Side-chain preferences of a minibinder against a DUF1805 protein

The binder covered a largely nonpolar patch of strands, loops and helix, bordered by acidic residues, on a DUF1805 domain-containing protein from Bacteroidota. All structures and changes in binding were computational predictions, and none was checked by experiment.

Target sequence: MNFEGKEFTAYSIPTTNTNVLLIEAEKGMLGCGYLNIEIANKVNDVCAIVTGVKTPDDMLSAKVVAVSNEAAKMGIKEGMTGKEALLLMS

Starting binder of 67 residues: MSKLTKKQRRNLRILAFLYASLPSKEFLRRAVDAMGVSDEALEEYIKESPDPAFKEALKEVLEARNS

Predicted complex (target, then binder):
């Protein structure tokens, strides 16, 4: 996916009953609710979490519900859209 | 012998995060397949990774693929 002159790579990884979704940015990633923000903090990753999403496109308009410490340092906040978070971690 | 490219290294870091979040070897195998990570990249990262649990998980994924 590509917007505002920046490149993002989306992955959809099947589980038994659903898919784990993530979008990779240059300096971090946007994940779905299956991912654990506390793990991102333990390894000092830039990570934001959105929920209620079925496709990577859904993630762009969904609201961020969790932000790792490193992501917060980039200005990423709960309540942002996933698109805004991805742009800040580019 | 080739070294990991920047893209391969980023993909392996993502796999490490996914495994740390969801410590399931089944899920890791599916993530490897979904992201298109090659056997060669897995082998190279096993040599470089300081994380013994992740290295063991990657070795099991390789063994399952080379049955």
């Amino acid at each position: 996916m590509n917007f505002e002159g920046k490149e993002f790579t989306a992955y959809s990884i099947p589980t038994t009953n659903t898919n784990v979704l993530l979008i990779e940015a240059e300096k971090g990633m946007l994940g779905c609710g299956y991912l654990n923000i506390e793990i991102a903090n333990k390894v000092n990753d830039v990570c934001a979490i959105v929920t209620g999403v079925k496709t990577p496109d859904d993630m762009l308009s969904a609201k961020v519900v969790a932000v790792s410490n490193e992501a917060a340092k980039m200005g990423i906040k709960e309540g942002m859209t996933g698109k805004e978070a991805l742009l800040l971690m580019s | 012998m080739s070294k990991l490219t920047k893209k391969q290294r980023r993909n392996l870091r993502i796999l490490a995060f996914l495994y740390a979040s969801l410590p399931s070897k089944e899920f890791l195998r599916r993530a490897v397949d979904a992201m298109g990570v090659s056997d060669e990249a897995l082998e190279e990262y096993i040599k470089e990774s300081p994380d013994p649990a992740f290295k063991e998980a990657l070795k099991e994924v390789l063994e399952a693929r080379n049955s």

The binder's first helix ran from target E24 and E26 across target L22, M29, L35 and I39, while its second lay over target Y11, I13, T15 and V20. Each step mutated the parent sequence, meaning the best design up to that point.

Step 1. F27M: essentially no change in predicted binding. In the second helix, methionine lay against target I13, T15 and V20 just as phenylalanine had, suggesting that this site did not require an aromatic ring. The parent sequence kept F27.

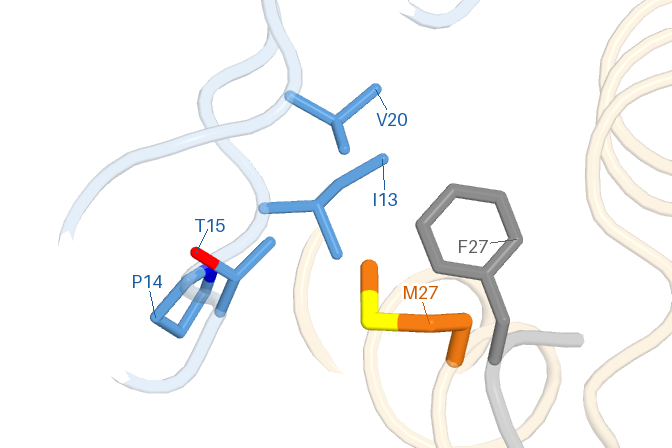
F27M beside target I13, T15 and V20, with the old side chain in gray, the new in orange and target residues in blue. In every panel, a dashed line is a polar contact in that particular model; the discussion ignores those that don't recur across predictions.

Step 2. Applied together, R30N, M35F and S67Q were predicted to benefit binding. In the second helix, F35 retained methionine's contact with target Y11 and also reached target L22, plausibly covering more nonpolar surface. Position 30 moved its hydrogen bond from the backbone of target T15 to that of P14, while terminal residue 67 made no stable contact. All three were carried forward, their contributions unresolved.

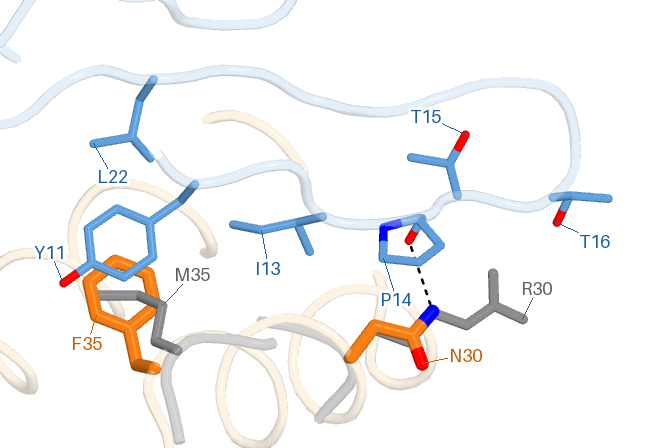
R30N and M35F with target Y11, P14, T15 and L22.

Step 3. The I14M, Y19F and V32A variant paralleled the parent sequence in modelled binding. In the first helix, M14 kept isoleucine's contact with target E24 and added target M29, whereas positions 19 and 32 stayed off the interface. The extra packing brought no evident net gain, and the set was dropped.

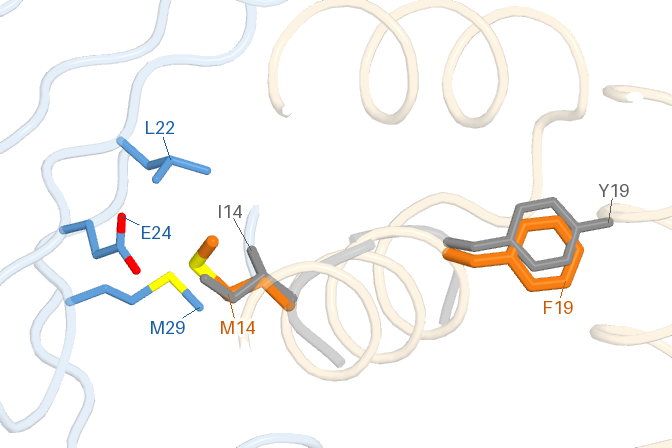
I14M and Y19F with target L22, E24 and M29.

Step 4. Our model estimated that F17L diminished binding. From the first helix, F17 had nestled among target M29, L35, I39 and A40, and leucine no longer reached L35. The smaller side chain probably filled this hydrophobic pocket less completely, and F17 was retained.

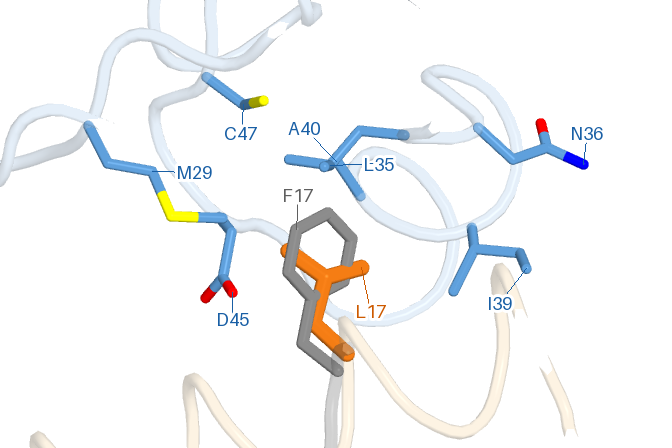
F17L among target M29, L35, I39 and A40.

Step 5. With F17K, the binder was expected to hold the target less avidly. The variant could not be placed reliably, so its contacts were unknown, but a charged amine would presumably suit phenylalanine's nonpolar pocket poorly. The mutation was discarded.

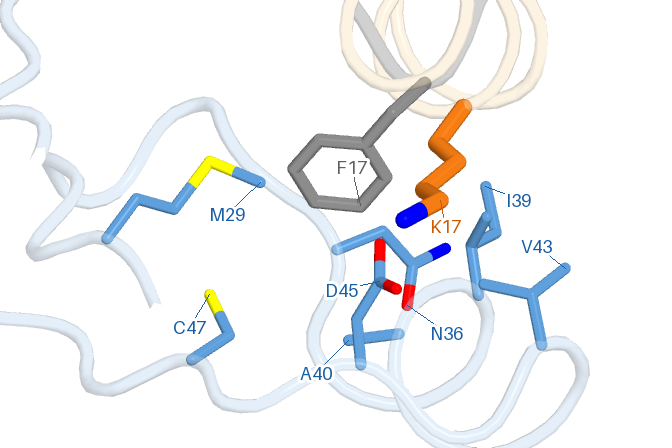
F17K, laid onto the earlier design's pose, near target M29, I39, A40 and D45.

Step 6. M1S, L22I, E43K and A64I likely made a tighter binder, according to the prediction. Only position 22, in the loop after the first helix, met the target. Leucine there had grazed target T15, V20 and Y34, whereas isoleucine settled against V20 and Y34. Its branching near the backbone may have fitted better, although it was not tested alone. All four mutations entered the parent sequence.

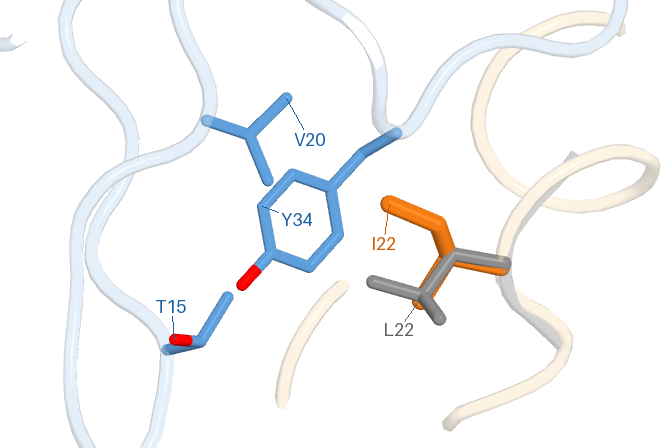
Binder L22I beside target T15, V20 and Y34.

Step 7. I22E, N30D and F35A: a far worse predicted binder, with no dependable pose. In the parent sequence, I22 had rested on target V20 and Y34, N30 had hydrogen-bonded to the backbone of target P14, and F35 had covered target Y11 and L22. Removing nonpolar bulk and introducing acids beside hydrophobic surface could each have contributed. None was kept.

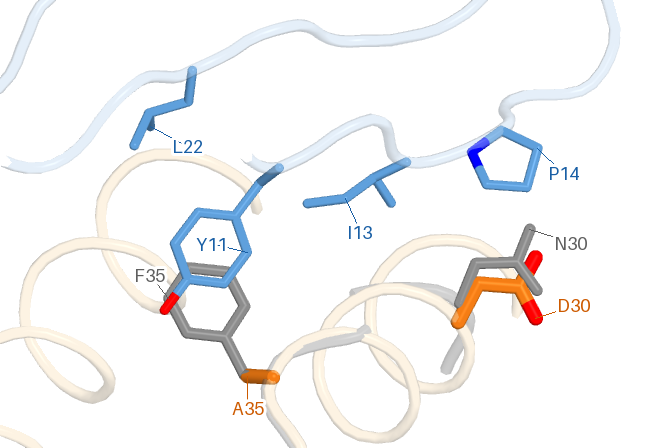
F35A and N30D with target Y11, I13, P14 and L22.

Step 8. Applied to the first helix, N11H, I14M and S21N were predicted to be beneficial. H11 formed a hydrogen bond to target E24, which asparagine had only brushed, and M14 lay against E24 as isoleucine had. N21 preserved serine's packing with target L35 and its hydrogen bond to the backbone of target N36. Elsewhere, binder R10 gained a salt bridge to target E26 while binder K7 lost one to target E24. The histidine's bond may have helped, but the three were tested and adopted only as a group.

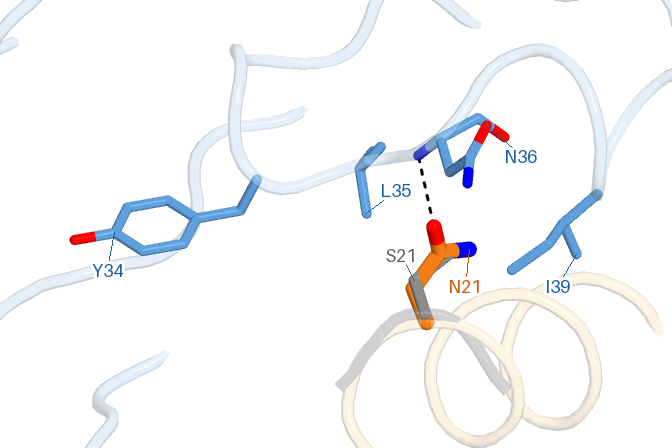
S21N beside target Y34, L35, N36 and I39.

Step 9. The P23G variant underperformed the parent sequence in computed binding. Neither residue at this loop position engaged the target, although binder R10 lost its salt bridge to target E26. Flexible glycine may have loosened the turn between the two binding helices. Proline stayed.

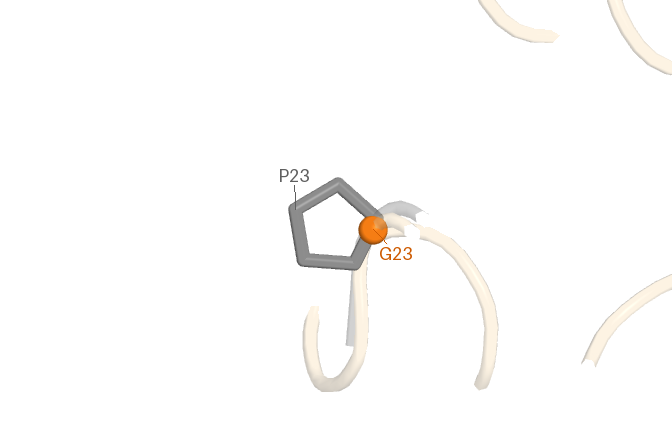
P23G in the binder, with no target residue near enough to draw.

Step 10. Our model estimated that K3N boosted binding. This residue near the N-terminus had no lasting contact with the target in either form. Binder R10 regained packing against target E24, but the contacts offered no clear explanation. N3 joined the parent sequence.

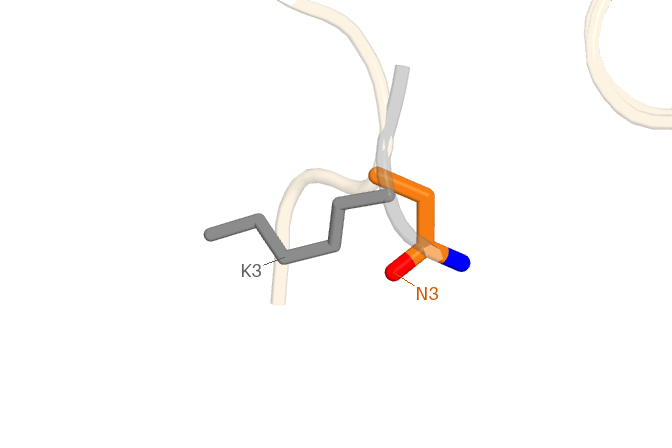
K3N in the binder, with no target residue in drawing range.

Step 11. With R10H, R13K and M14V, the binder was predicted to bind far less avidly. In the first helix, R10 had formed salt bridges with target E24 and E26, whereas histidine managed only a hydrogen bond to E24. K13 lost arginine's bridge to target D45 despite keeping its charge, and V14 withdrew from target L22 and E24, merely skimming M29. Side-chain reach therefore seemed important here, though no mutation was isolated. The set was rejected.

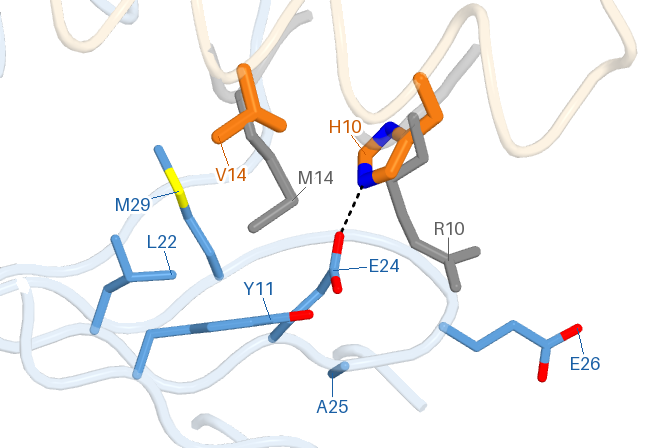
R10H and M14V with target L22, E24, E26 and M29.

Step 12. R13I, F17W and N21I likely made a much looser binder, as modelled. I13 gave up the salt bridge to target D45, and I21 traded the hydrogen bond to target N36 for packing against target Y34 and I39. W17 touched the same pocket residues as phenylalanine. Lost polar interactions or crowding by the larger ring might have been responsible, and the parent sequence was unchanged.

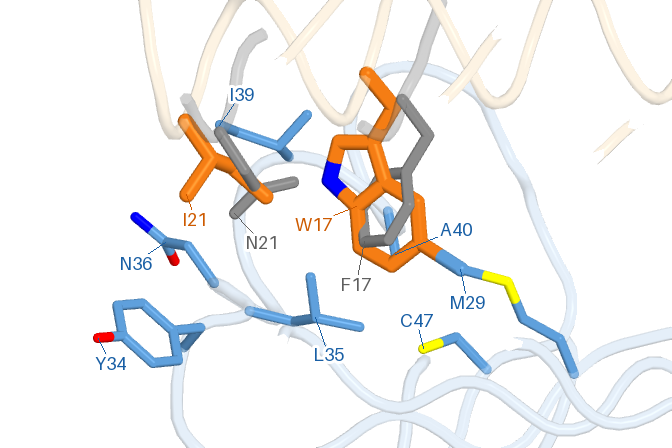
F17W and N21I with target M29, Y34, L35, N36 and I39.

Step 13. F17W, L18V, A20S and F35P: a much poorer binder by prediction, and one whose placement was uncertain. Previously, F17 had filled its pocket, L18 had contacted target L22 and L35, A20 had grazed target I39, and F35 had spanned target Y11, I13 and L22. Much of the hydrophobic face thus changed at once, and proline may also have distorted the second helix. All four were dropped.

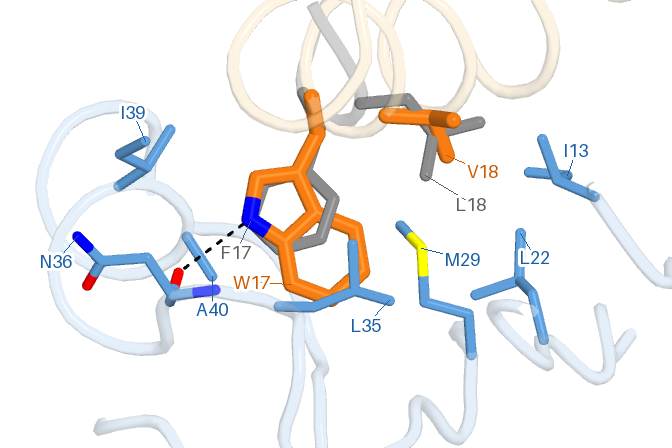
F17W and L18V with target L22, M29, L35 and I39.

Step 14. Applied to this binder, K6I, R13K and F17K were predicted to be strongly detrimental. Positions 6 and 13 of the first helix lost their salt bridges to target E26 and D45, respectively. K17 left the hydrophobic pocket and paired with target D45, which apparently could not make up for the combined losses. None was carried forward.

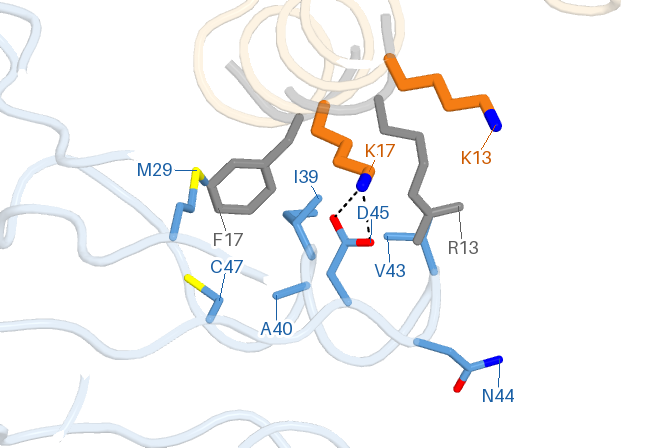
F17K and R13K with target M29, I39, D45 and C47.

Step 15. The K6M, F17M and L18V variant fell far short of the parent sequence in predicted binding. M6 lost the salt bridge to target E26, M17 kept phenylalanine's pocket neighbours, and V18 shifted from target L22 to V20 while still touching L35. The smaller side chains at 17 and 18 may have packed less snugly, but their effect could not be separated from the lost charge. The variant was set aside.

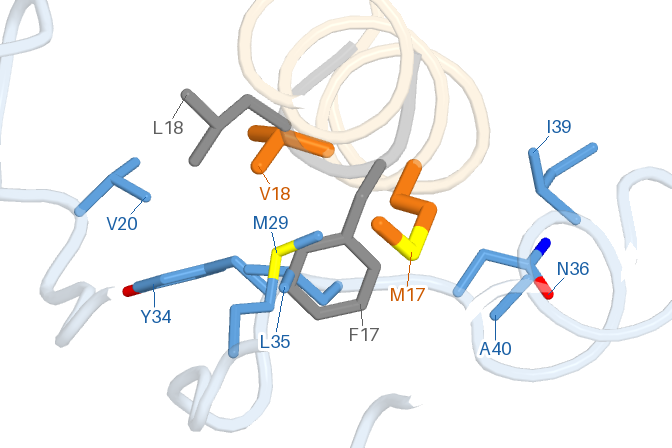
F17M and L18V near target V20, M29, L35 and I39, with the old binder laid onto the new pose.

Step 16. Our model estimated that M14F, L18K, A31L and A34R greatly diminished binding, and it gave no trustworthy arrangement of the complex. M14 and L18 had both met target L22, while A31 had sat against target I13 and A34 had lightly touched target Y11 and I13. A buried charge at 18 or excess bulk at the other sites could have disrupted this close fit. None was retained.

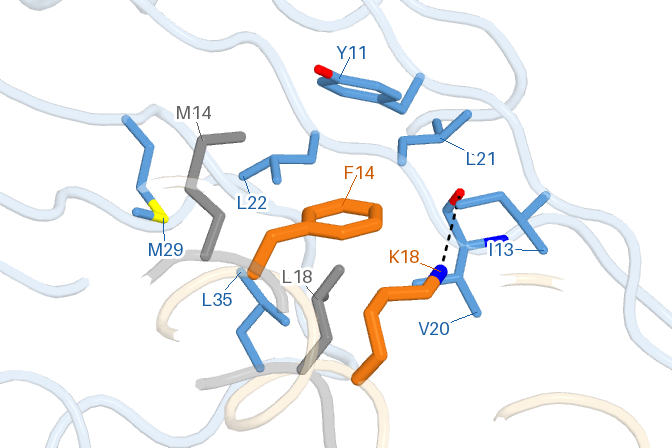
L18K and M14F with target I13, L22, M29 and L35.

Step 17. With E26R in its second helix, the binder was expected to bind less avidly. Neither side chain contacted the target stably, and although binder F17 lost touch with target C47, the contacts left the cause unclear. The glutamate was kept.

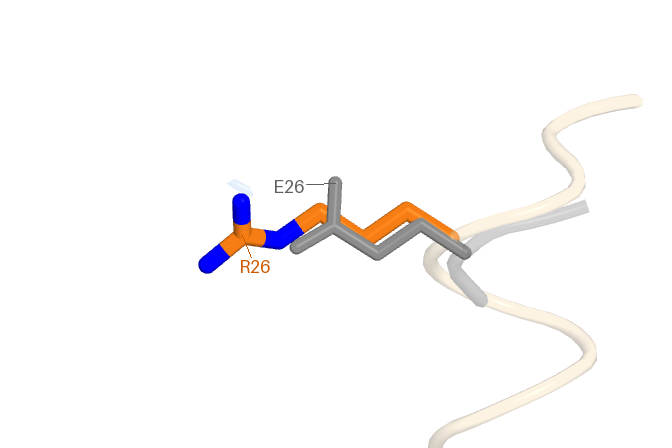
Binder E26R, with no target residue close enough to show.

The best design emerged from step 10 and was predicted to bind far better than the starting sequence, with a confidently modelled interface. It carried M1S, K3N, N11H, I14M, S21N, L22I, R30N, M35F, E43K, A64I and S67Q.

Final binder: SSNLTKKQRRHLRMLAFLYANIPSKEFLRNAVDAFGVSDEALKEYIKESPDPAFKEALKEVLEIRNQ

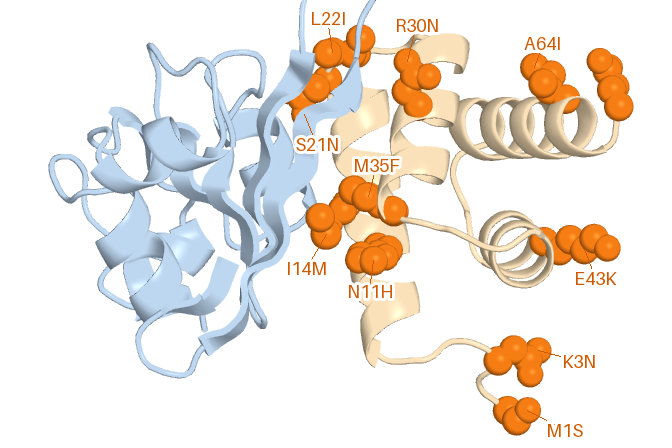
The final complex, with the target in pale blue, the binder in pale orange and side chains that differ from the start as orange spheres.

Overall, the predictions favored a hydrophobic centre with a polar, positively charged rim. The clearest preference was for phenylalanine at binder position 17, in the pocket of target M29, L35, I39, A40 and C47. Binder M14, L18, A31 and F35 extended the nonpolar face over the target strands, where position 27 accepted phenylalanine or methionine. At the rim, binder K6, R10 and R13 paired long cationic side chains with the target's acidic E24, E26 and D45, and binder H11, N21 and N30 supplied hydrogen bonds. Most of these assignments rested on grouped mutations and remained tentative.

The predictions disfavored leucine or lysine at 17 and, away from the interface, glycine at 23 and arginine at 26. They were most unfavorable to combinations that removed the rim's salt bridges or brought charge, proline or ill-fitting side chains into the hydrophobic face.